# Shaping a nanobody against a PqqD family protein

An exposed strand edge poses a double chemical problem. Its backbone needs hydrogen-bond partners in precise positions, while the hydrophobic side chains beside it need covering without stranding nearby polar groups away from water. Our target, a PqqD family protein from Gemmatimonadota, presents such an edge, flanked by helices and a loop bearing a glutamate.

Target sequence: MLPRPSESAIFRALPEGGVLFSTTSEVYFGVNTVGARIWELLPPATRTFDELCAALVADYSDVSAEVVRGDARRFLEQLAANGLVTPPRPEDDASDATRP

Starting nanobody (VHH) sequence: QVQLVESGGGSVQAGGSLRLSCAASGYTRSIYAMGWFRQAPGKEREGVAALLTGSGSPYYADSVKGRFTVSLDNAKNTVYLQMNSLKPEDTALYYCAAGRPGLIAILSPNSYEYWGQGTQVTVSA

Predicted structure:
Amino acid sequence: MLPRPSESAIFRALPEGGVLFSTTSEVYFGVNTVGARIWELLPPATRTFDELCAALVADYSDVSAEVVRGDARRFLEQLAANGLVTPPRPEDDASDATRP
Amino acid sequence: QVQLVESGGGSVQAGGSLRLSCAASGYTRSIYAMGWFRQAPGKEREGVAALLTGSGSPYYADSVKGRFTVSLDNAKNTVYLQMNSLKPEDTALYYCAAGRPGLIAILSPNSYEYWGQGTQVTVSA
Repeated sequence: MLPRPSESAIFRALPEGGVLFSTTSEVYFGVNTVGARIWELLPPATRTFDELCAALVADYSDVSAEVVRGDARRFLEQLAANGLVTPPRPEDDASDATRP
Repeated sequence: QVQLVESGGGSVQAGGSLRLSCAASGYTRSIYAMGWFRQAPGKEREGVAALLTGSGSPYYADSVKGRFTVSLDNAKNTVYLQMNSLKPEDTALYYCAAGRPGLIAILSPNSYEYWGQGTQVTVSA
């Protein structure tokens, strides 16, 4: 399941990427164009990691699906470590009964 | 790899100005952010000024806003720090740093992977 954008995170798109601001830590974070797109794809735009990665592969056809998945996972981990996303709620996990 | 070479440090009296330069070479297309960090004796390294290389958007520590200006010359892969109205509290070893694409806390040293050797700035009363 995907985390959701934190209410304390403010995103501003830039021509080549974007900036995230945490109102909690008062820190500015830069993201590149892929990072900005991952941010835009977070719930409710997509619901699962596989859906997010499929959208990225469609957007970035010159990059292998394996690289896309690795980069997306690392970026999501960075967002979580910096409090920019919230974990999925337990009811969000319940809808995904087909996965271990 | 990316190499960073700083220059322009020195000694000045309070109220003076200095301009630091940092030339980047190597695989510079991997760089998304560049900036200046400083470390005074007995203190932790702190962000001074940095910018996102794509947009040129600058970000400053509160202690230097209005006095320092960071800028980038893309043609030379060189970032500059214009330091005006210098104070003794600005005395430190100044480092150039560069960060790769991803999530970068723009003024946090921990987000930067490439570092120069440092150039000393000393401001006397």

All structures and effects described here come from computation, not from experiment. Numbering runs sequentially along each chain, without an antibody scheme, and every swap is in the binder.

At the start, the binder's CDR3 loop pairs backbone to backbone with the strand, I104 with target G30 and I106 with target Y28. Binder L103 lies among target F29, F75, Q78, L79, N82 and L84, while binder P101 and A105 touch target N32 and F29, respectively. In CDR1, Y32 covers target G30, V31 and N32. In CDR2, L52 meets target G30 and Y59 meets target Y28.

## Trial 1: Position 106

With I to T at position 106, the nanobody is predicted to bind far more weakly. Besides its backbone bond, the isoleucine rests against target Y28, F29 and G30. The variant has no reliable modelled placement, but smaller, more polar threonine probably covers this stretch less well.

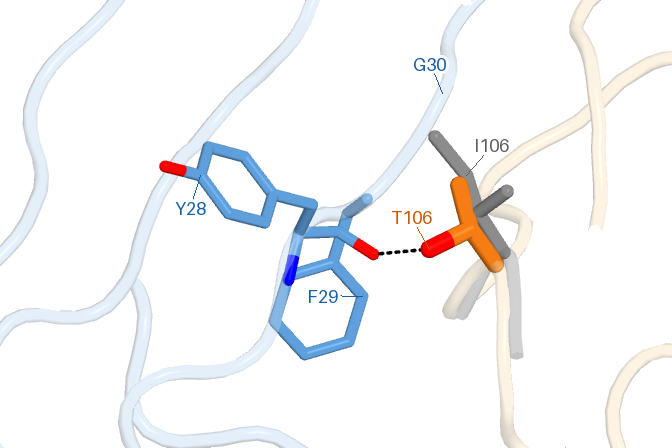
I to T at position 106, with the old side chain in gray, the new one in orange and target Y28, F29 and G30 in blue. These views use one predicted model apiece and draw its polar contacts as dashes; the discussion ignores those that don't recur across predictions.

## Trial 2: Position 104

Swapping I to L at position 104 sends computed binding sharply down. The isoleucine pairs with target G30 through its backbone, which leucine could also do, so the contacts do not explain the loss. The variant's binding geometry is uncertain, though isoleucine's branching near the backbone may help keep this segment extended.

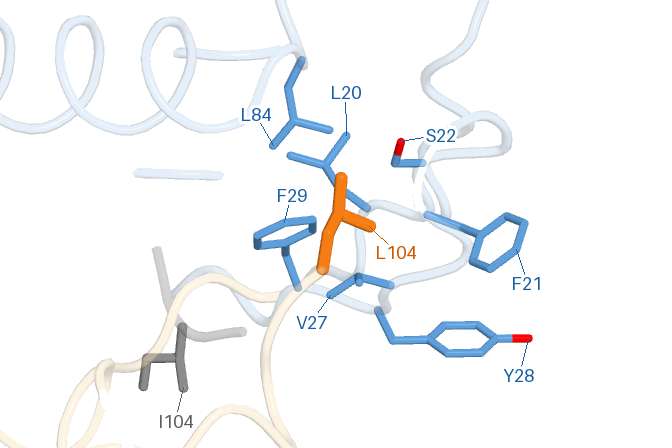
I to L at position 104, laid onto the earlier pose near target L20, V27, Y28 and F29.

## Trial 3: Position 102

G to H at position 102 is predicted to boost binding, and this becomes the best design so far. Glycine only grazes the target. Histidine lies against target N32, V34, D71 and F75, hydrogen-bonds to N32 and D71, and pairs its backbone with that of N32.

Elsewhere, binder Y32 gains a hydrogen bond to the backbone of target G30, binder L52 reaches target E16, and binder I104 settles against target G30. Binder P101 loses its contact with target N32. A ring with polar nitrogens plausibly suits this patch, where hydrophobic and polar groups sit together.

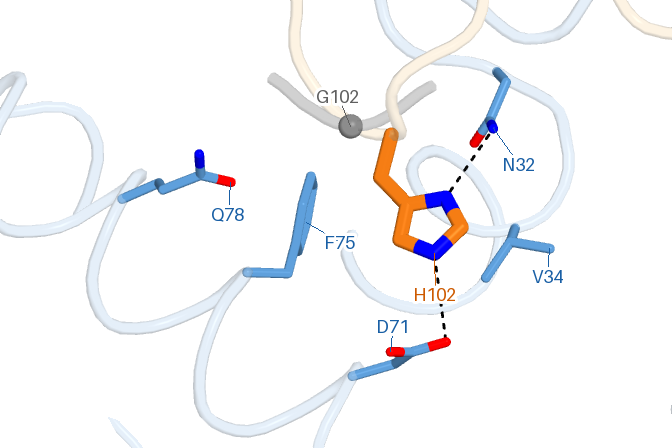
G to H at position 102, beside target N32, V34, D71, F75 and Q78.

## Trial 4: Position 55

S to I at position 55, made in the H102 design, is expected to reduce affinity greatly. This CDR2 serine touches target L14 and hydrogen-bonds to target E16 through both backbone and side chain. The variant cannot be placed with confidence, but isoleucine lacks the hydroxyl and may crowd the loop.

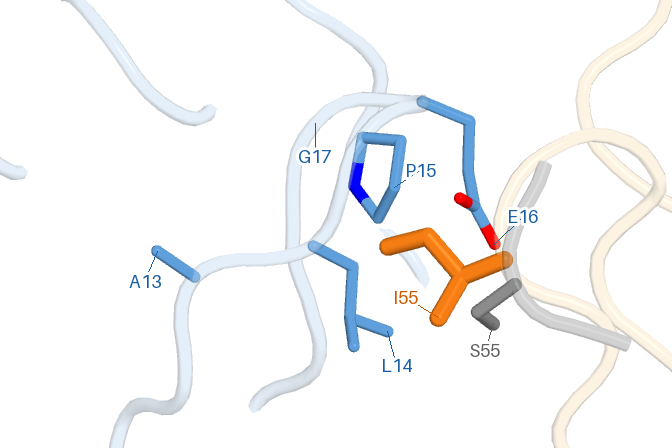
S to I at position 55, overlaid on the earlier pose by target L14, P15 and E16.

## Trial 5: Position 105

A to R at position 105 comes out ahead in the prediction. Both residues contact target F29 and no new partner appears, so the reason is unclear. Arginine's long aliphatic stem may cover the ring more fully. The best design so far now carries H102 and R105.

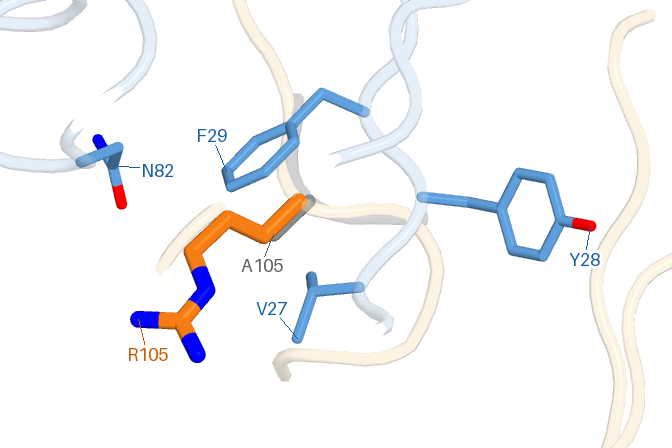
A to R at position 105, with target V27, Y28, F29 and N82.

## Trial 6: Position 52

L to P at position 52 falls far behind the best design so far in the prediction. Leucine spans target E16 and G30, linking the loop to the strand. No dependable complex emerges with proline, which has less reach, lacks a backbone NH and may distort CDR2.

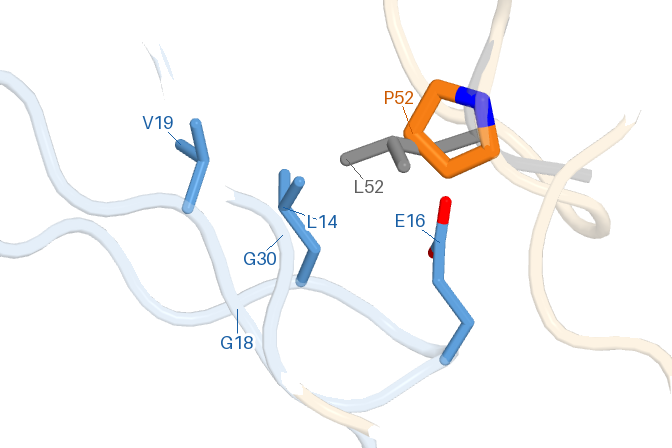
L to P at position 52, laid onto the earlier pose near target L14, E16 and G30.

## Trial 7: Position 103

Computed binding drops steeply with L to P at position 103. Leucine occupies a largely hydrophobic pocket formed by target F29, F75, Q78, L79 and L84. The variant's placement is unresolved. Proline would probably underfill the pocket and could bend the backbone just before it pairs with the target strand.

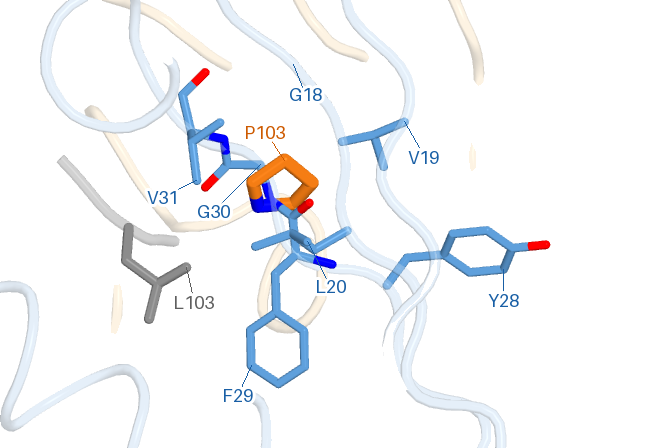
L to P at position 103, superimposed on the earlier pose beside target Y28, F29, G30 and V31.

## Trial 8: Position 103

L to V at position 103 is predicted to diminish binding, though less severely than proline. Valine keeps target F29, F75 and Q78 and adds V31, but no longer reaches L79 or L84. Hydrophobic character alone seems insufficient without leucine's length.

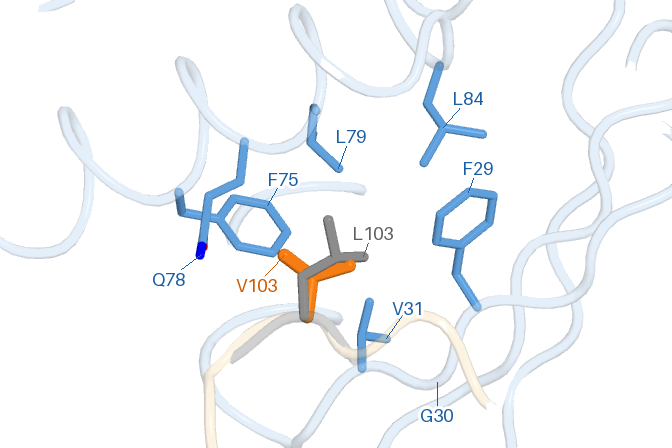
L to V at position 103, among target F29, V31, F75, Q78, L79 and L84.

## Trial 9: Position 103

With L to Y at position 103, expected affinity is much lower, and no trustworthy arrangement replaces leucine's fit in the pocket. Tyrosine's rigid ring and hydroxyl may be too bulky and polar there. Together, these swaps suggest that the pocket selects for shape, and L103 stays.

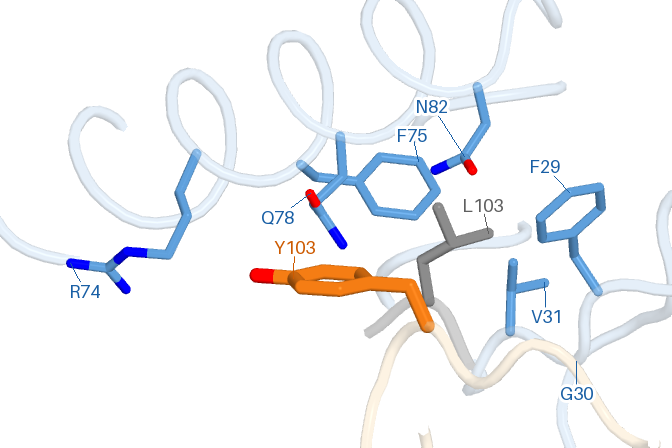
L to Y at position 103, near target F29, R74, F75, Q78 and N82.

## Trial 10: Position 52

L to D at position 52 is predicted to weaken binding greatly. The variant has no convincing docked position, so the explanation is tentative. Aspartate removes the hydrocarbon that lies against target E16 and G30, and would bring a negative charge close to that glutamate.

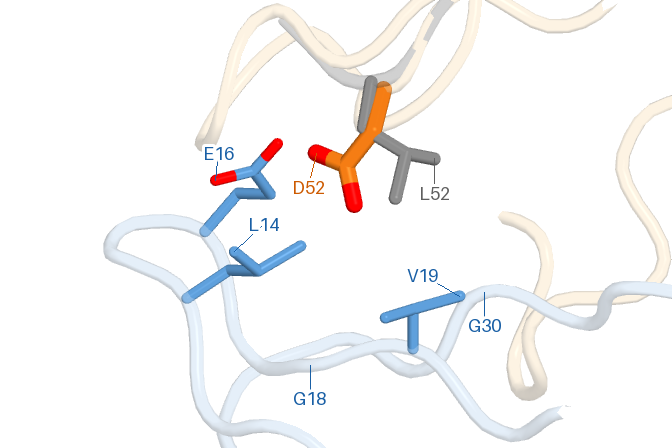
L to D at position 52, overlaid on the earlier pose with target L14, E16 and G30.

## Trial 11: Position 32

Y to H at position 32 takes computed binding far down. The binder's tyrosine lies across target E16, G30, V31 and N32 and hydrogen-bonds to the G30 backbone. Histidine retains only target V31 and N32. Binder G54 also loses its backbone bond to target E16, and binder I104 its packing against target G30. The smaller ring apparently cannot bridge strand and loop.

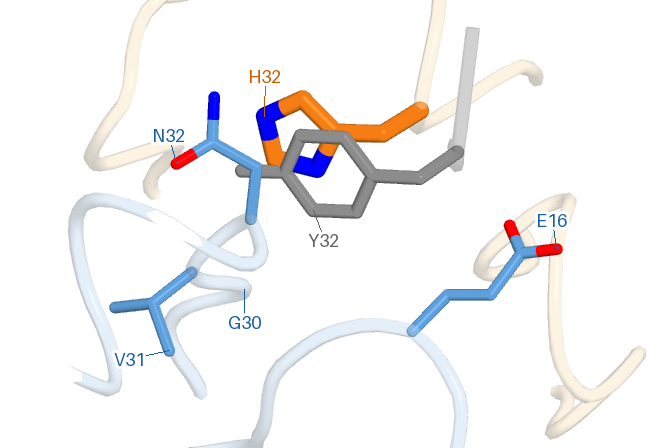
Y to H at position 32, facing target E16, G30, V31 and N32.

## Trial 12: Position 32

Y to G at position 32 is expected to reduce affinity drastically. Glycine holds none of tyrosine's contacts steadily. Target E16 also loses its packing with binder L52 and its bonds to the backbones of binder G54 and S55. This suggests that the tyrosine helps position the glutamate for CDR2.

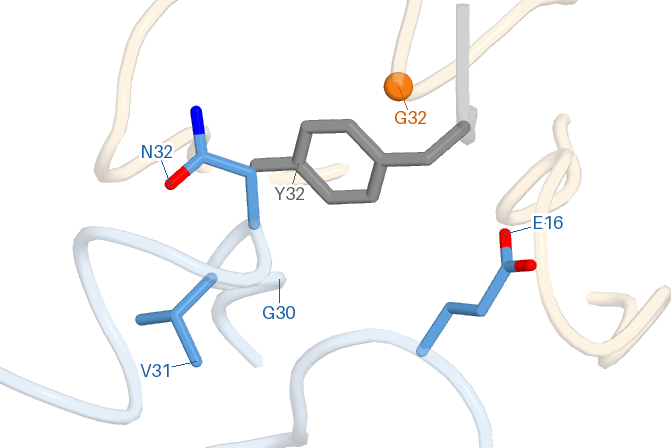
Y to G at position 32, with target E16, G30, V31 and N32.

## Trial 13: Position 55

The variant with S to T at position 55 is predicted to bind much more weakly. Threonine still touches target L14 but loses serine's hydrogen bonds to target E16. Binder Y32 and L52 also part from E16, and L52 from target G30. Since the hydroxyl remains, the added methyl is the likely cause. Like isoleucine, threonine may branch where there is little room.

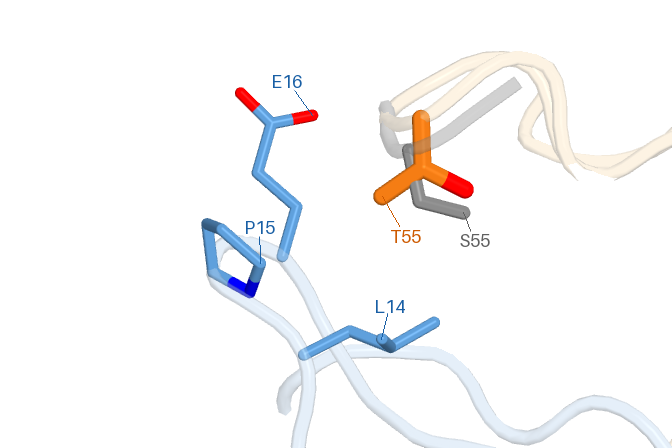
S to T at position 55, beside target L14, P15 and E16.

## Trial 14: Position 106

I to L at position 106 leaves computed binding about the same. Leucine keeps the backbone bond to target Y28 and the packing against Y28, F29 and G30, although binder L52 and I104 no longer pack against G30. Given the threonine result, a sizeable aliphatic group seems to matter more than its branching. The best design so far retains I106.

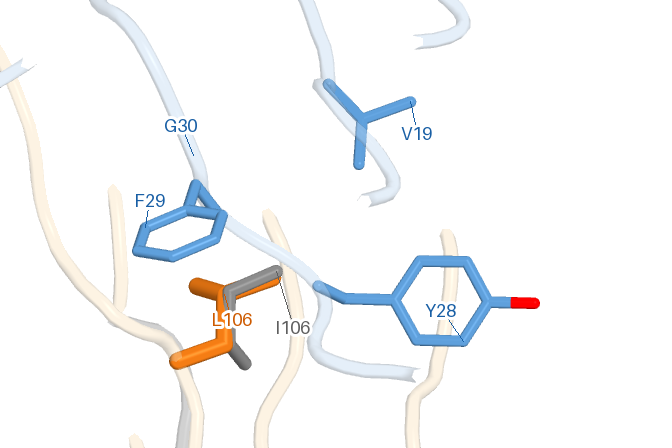
I to L at position 106, alongside target V19, Y28, F29 and G30.

## Trial 15: Position 53

T to R at position 53 comes out far behind in the prediction. Threonine's backbone hydrogen-bonds to target E16, whereas arginine makes no lasting target contact. E16 also loses its packing with binder Y32 and L52 and its bond to the binder's G54 backbone. An opposite charge nearby does not guarantee a salt bridge, and here arginine may disturb the loop's shape.

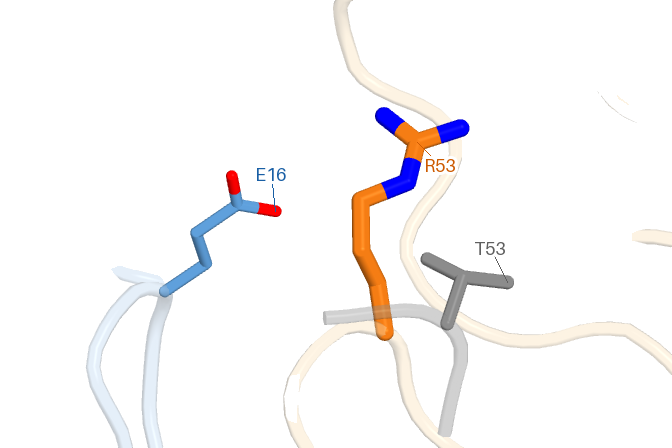
T to R at position 53, with target E16.

## Trial 16: Position 56

With G to N at position 56, predicted binding is essentially unchanged. Both residues merely brush target E16, so this position appears peripheral enough to accept the added side chain. Glycine is kept.

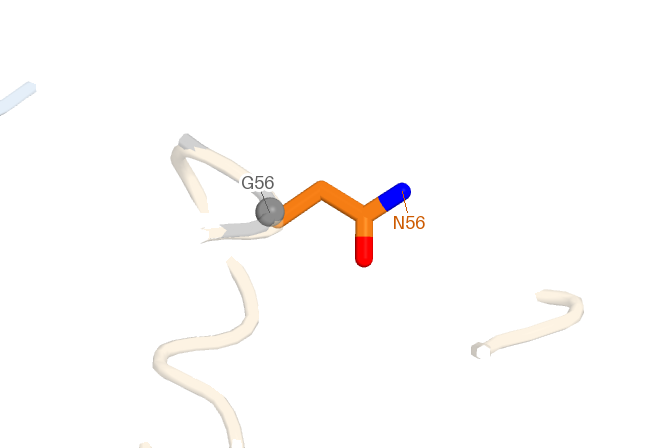
G to N at position 56, with no target residue close enough to be drawn.

## Trial 17: Position 32

Y to N at position 32 is predicted to diminish binding severely. In place of tyrosine's broad contact, the new asparagine only skims the target's own N32, and binder G54 loses its backbone bond to target E16. A polar group apparently achieves little here without tyrosine's reach and flat surface.

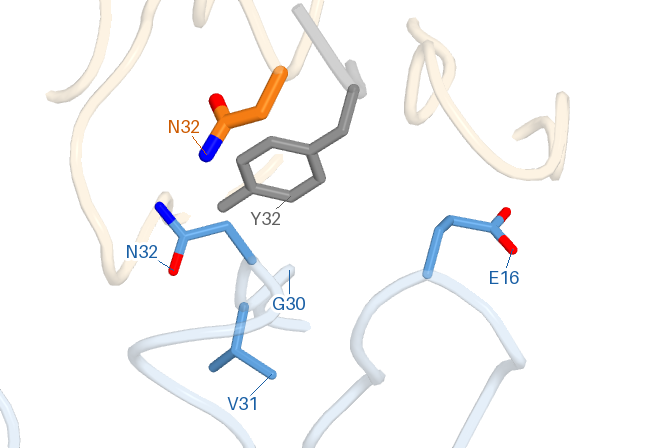
Y to N at binder position 32, opposite target E16, G30, V31 and N32.

## Trial 18: Position 105

Computed binding goes down with R to V at position 105. Valine touches target F29 just as arginine does, while binder L52 loses contact with target G30. The local contacts do not explain the difference, but arginine's lead over both alanine and valine fits a benefit from length or charge.

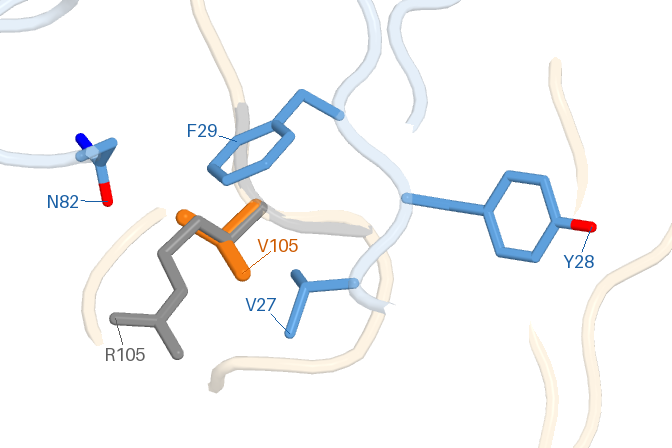
R to V at position 105, near target V27, Y28, F29 and N82.

## Trial 19: Position 32

Y to W at position 32 is expected to reduce affinity, though less than the other swaps here. Tryptophan still covers target G30, V31 and N32, but loses the contact with E16 and the hydrogen bond to G30. Binder L52 also leaves target G30, and binder G54 loses its bond to target E16. A large aromatic ring seems to reproduce only part of tyrosine's role.

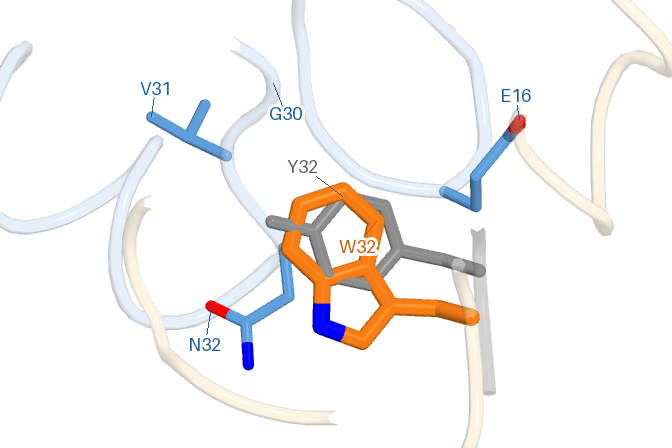
Y to W at position 32, beside target E16, G30, V31 and N32.

## The resulting design

The overall best design combines G to H at position 102 with A to R at position 105. It is predicted to bind far more tightly than the starting nanobody, and its interface is modelled with confidence.

Final sequence: QVQLVESGGGSVQAGGSLRLSCAASGYTRSIYAMGWFRQAPGKEREGVAALLTGSGSPYYADSVKGRFTVSLDNAKNTVYLQMNSLKPEDTALYYCAAGRPHLIRILSPNSYEYWGQGTQVTVSA

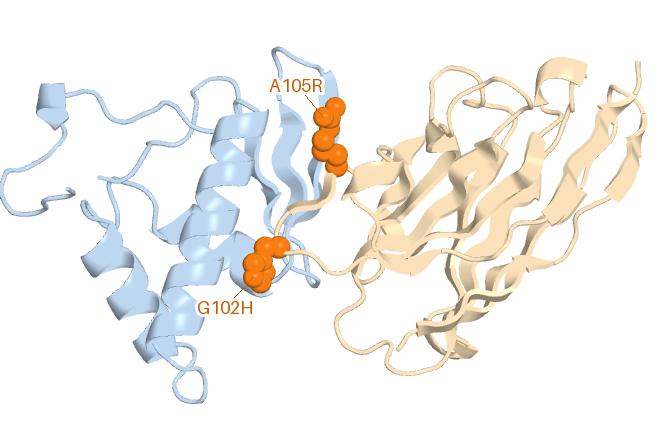
The whole final complex, with the target in pale blue, the binder in pale orange and the changed side chains, H102 and R105, as orange spheres.

## What this target wants from a binder

Along the strand, the predictions favor a CDR3 whose backbone pairs with target Y28 and G30, with isoleucine at binder position 104 and isoleucine or leucine at 106. Between them, arginine is preferred to alanine or valine over target F29. Toward the helices, they favor histidine at 102 for the mixed patch around target N32 and D71, and leucine at 103 to reach target L79 and L84.

Around target E16, the predictions favor tyrosine at binder position 32 and leucine at 52, both bridging loop and strand. They also favor keeping binder T53, G54 and S55, whose backbones hydrogen-bond to the glutamate along with the serine hydroxyl. Position 56 accepts glycine or asparagine.

The swaps to avoid, by these predictions, are proline at 52 or 103, aspartate at 52, arginine at 53, branched residues at 55, valine or tyrosine at 103, threonine at 106 and every tested replacement for binder Y32. Chemical similarity is no safeguard, since even S to T at position 55 and I to L at position 104 carry large predicted costs.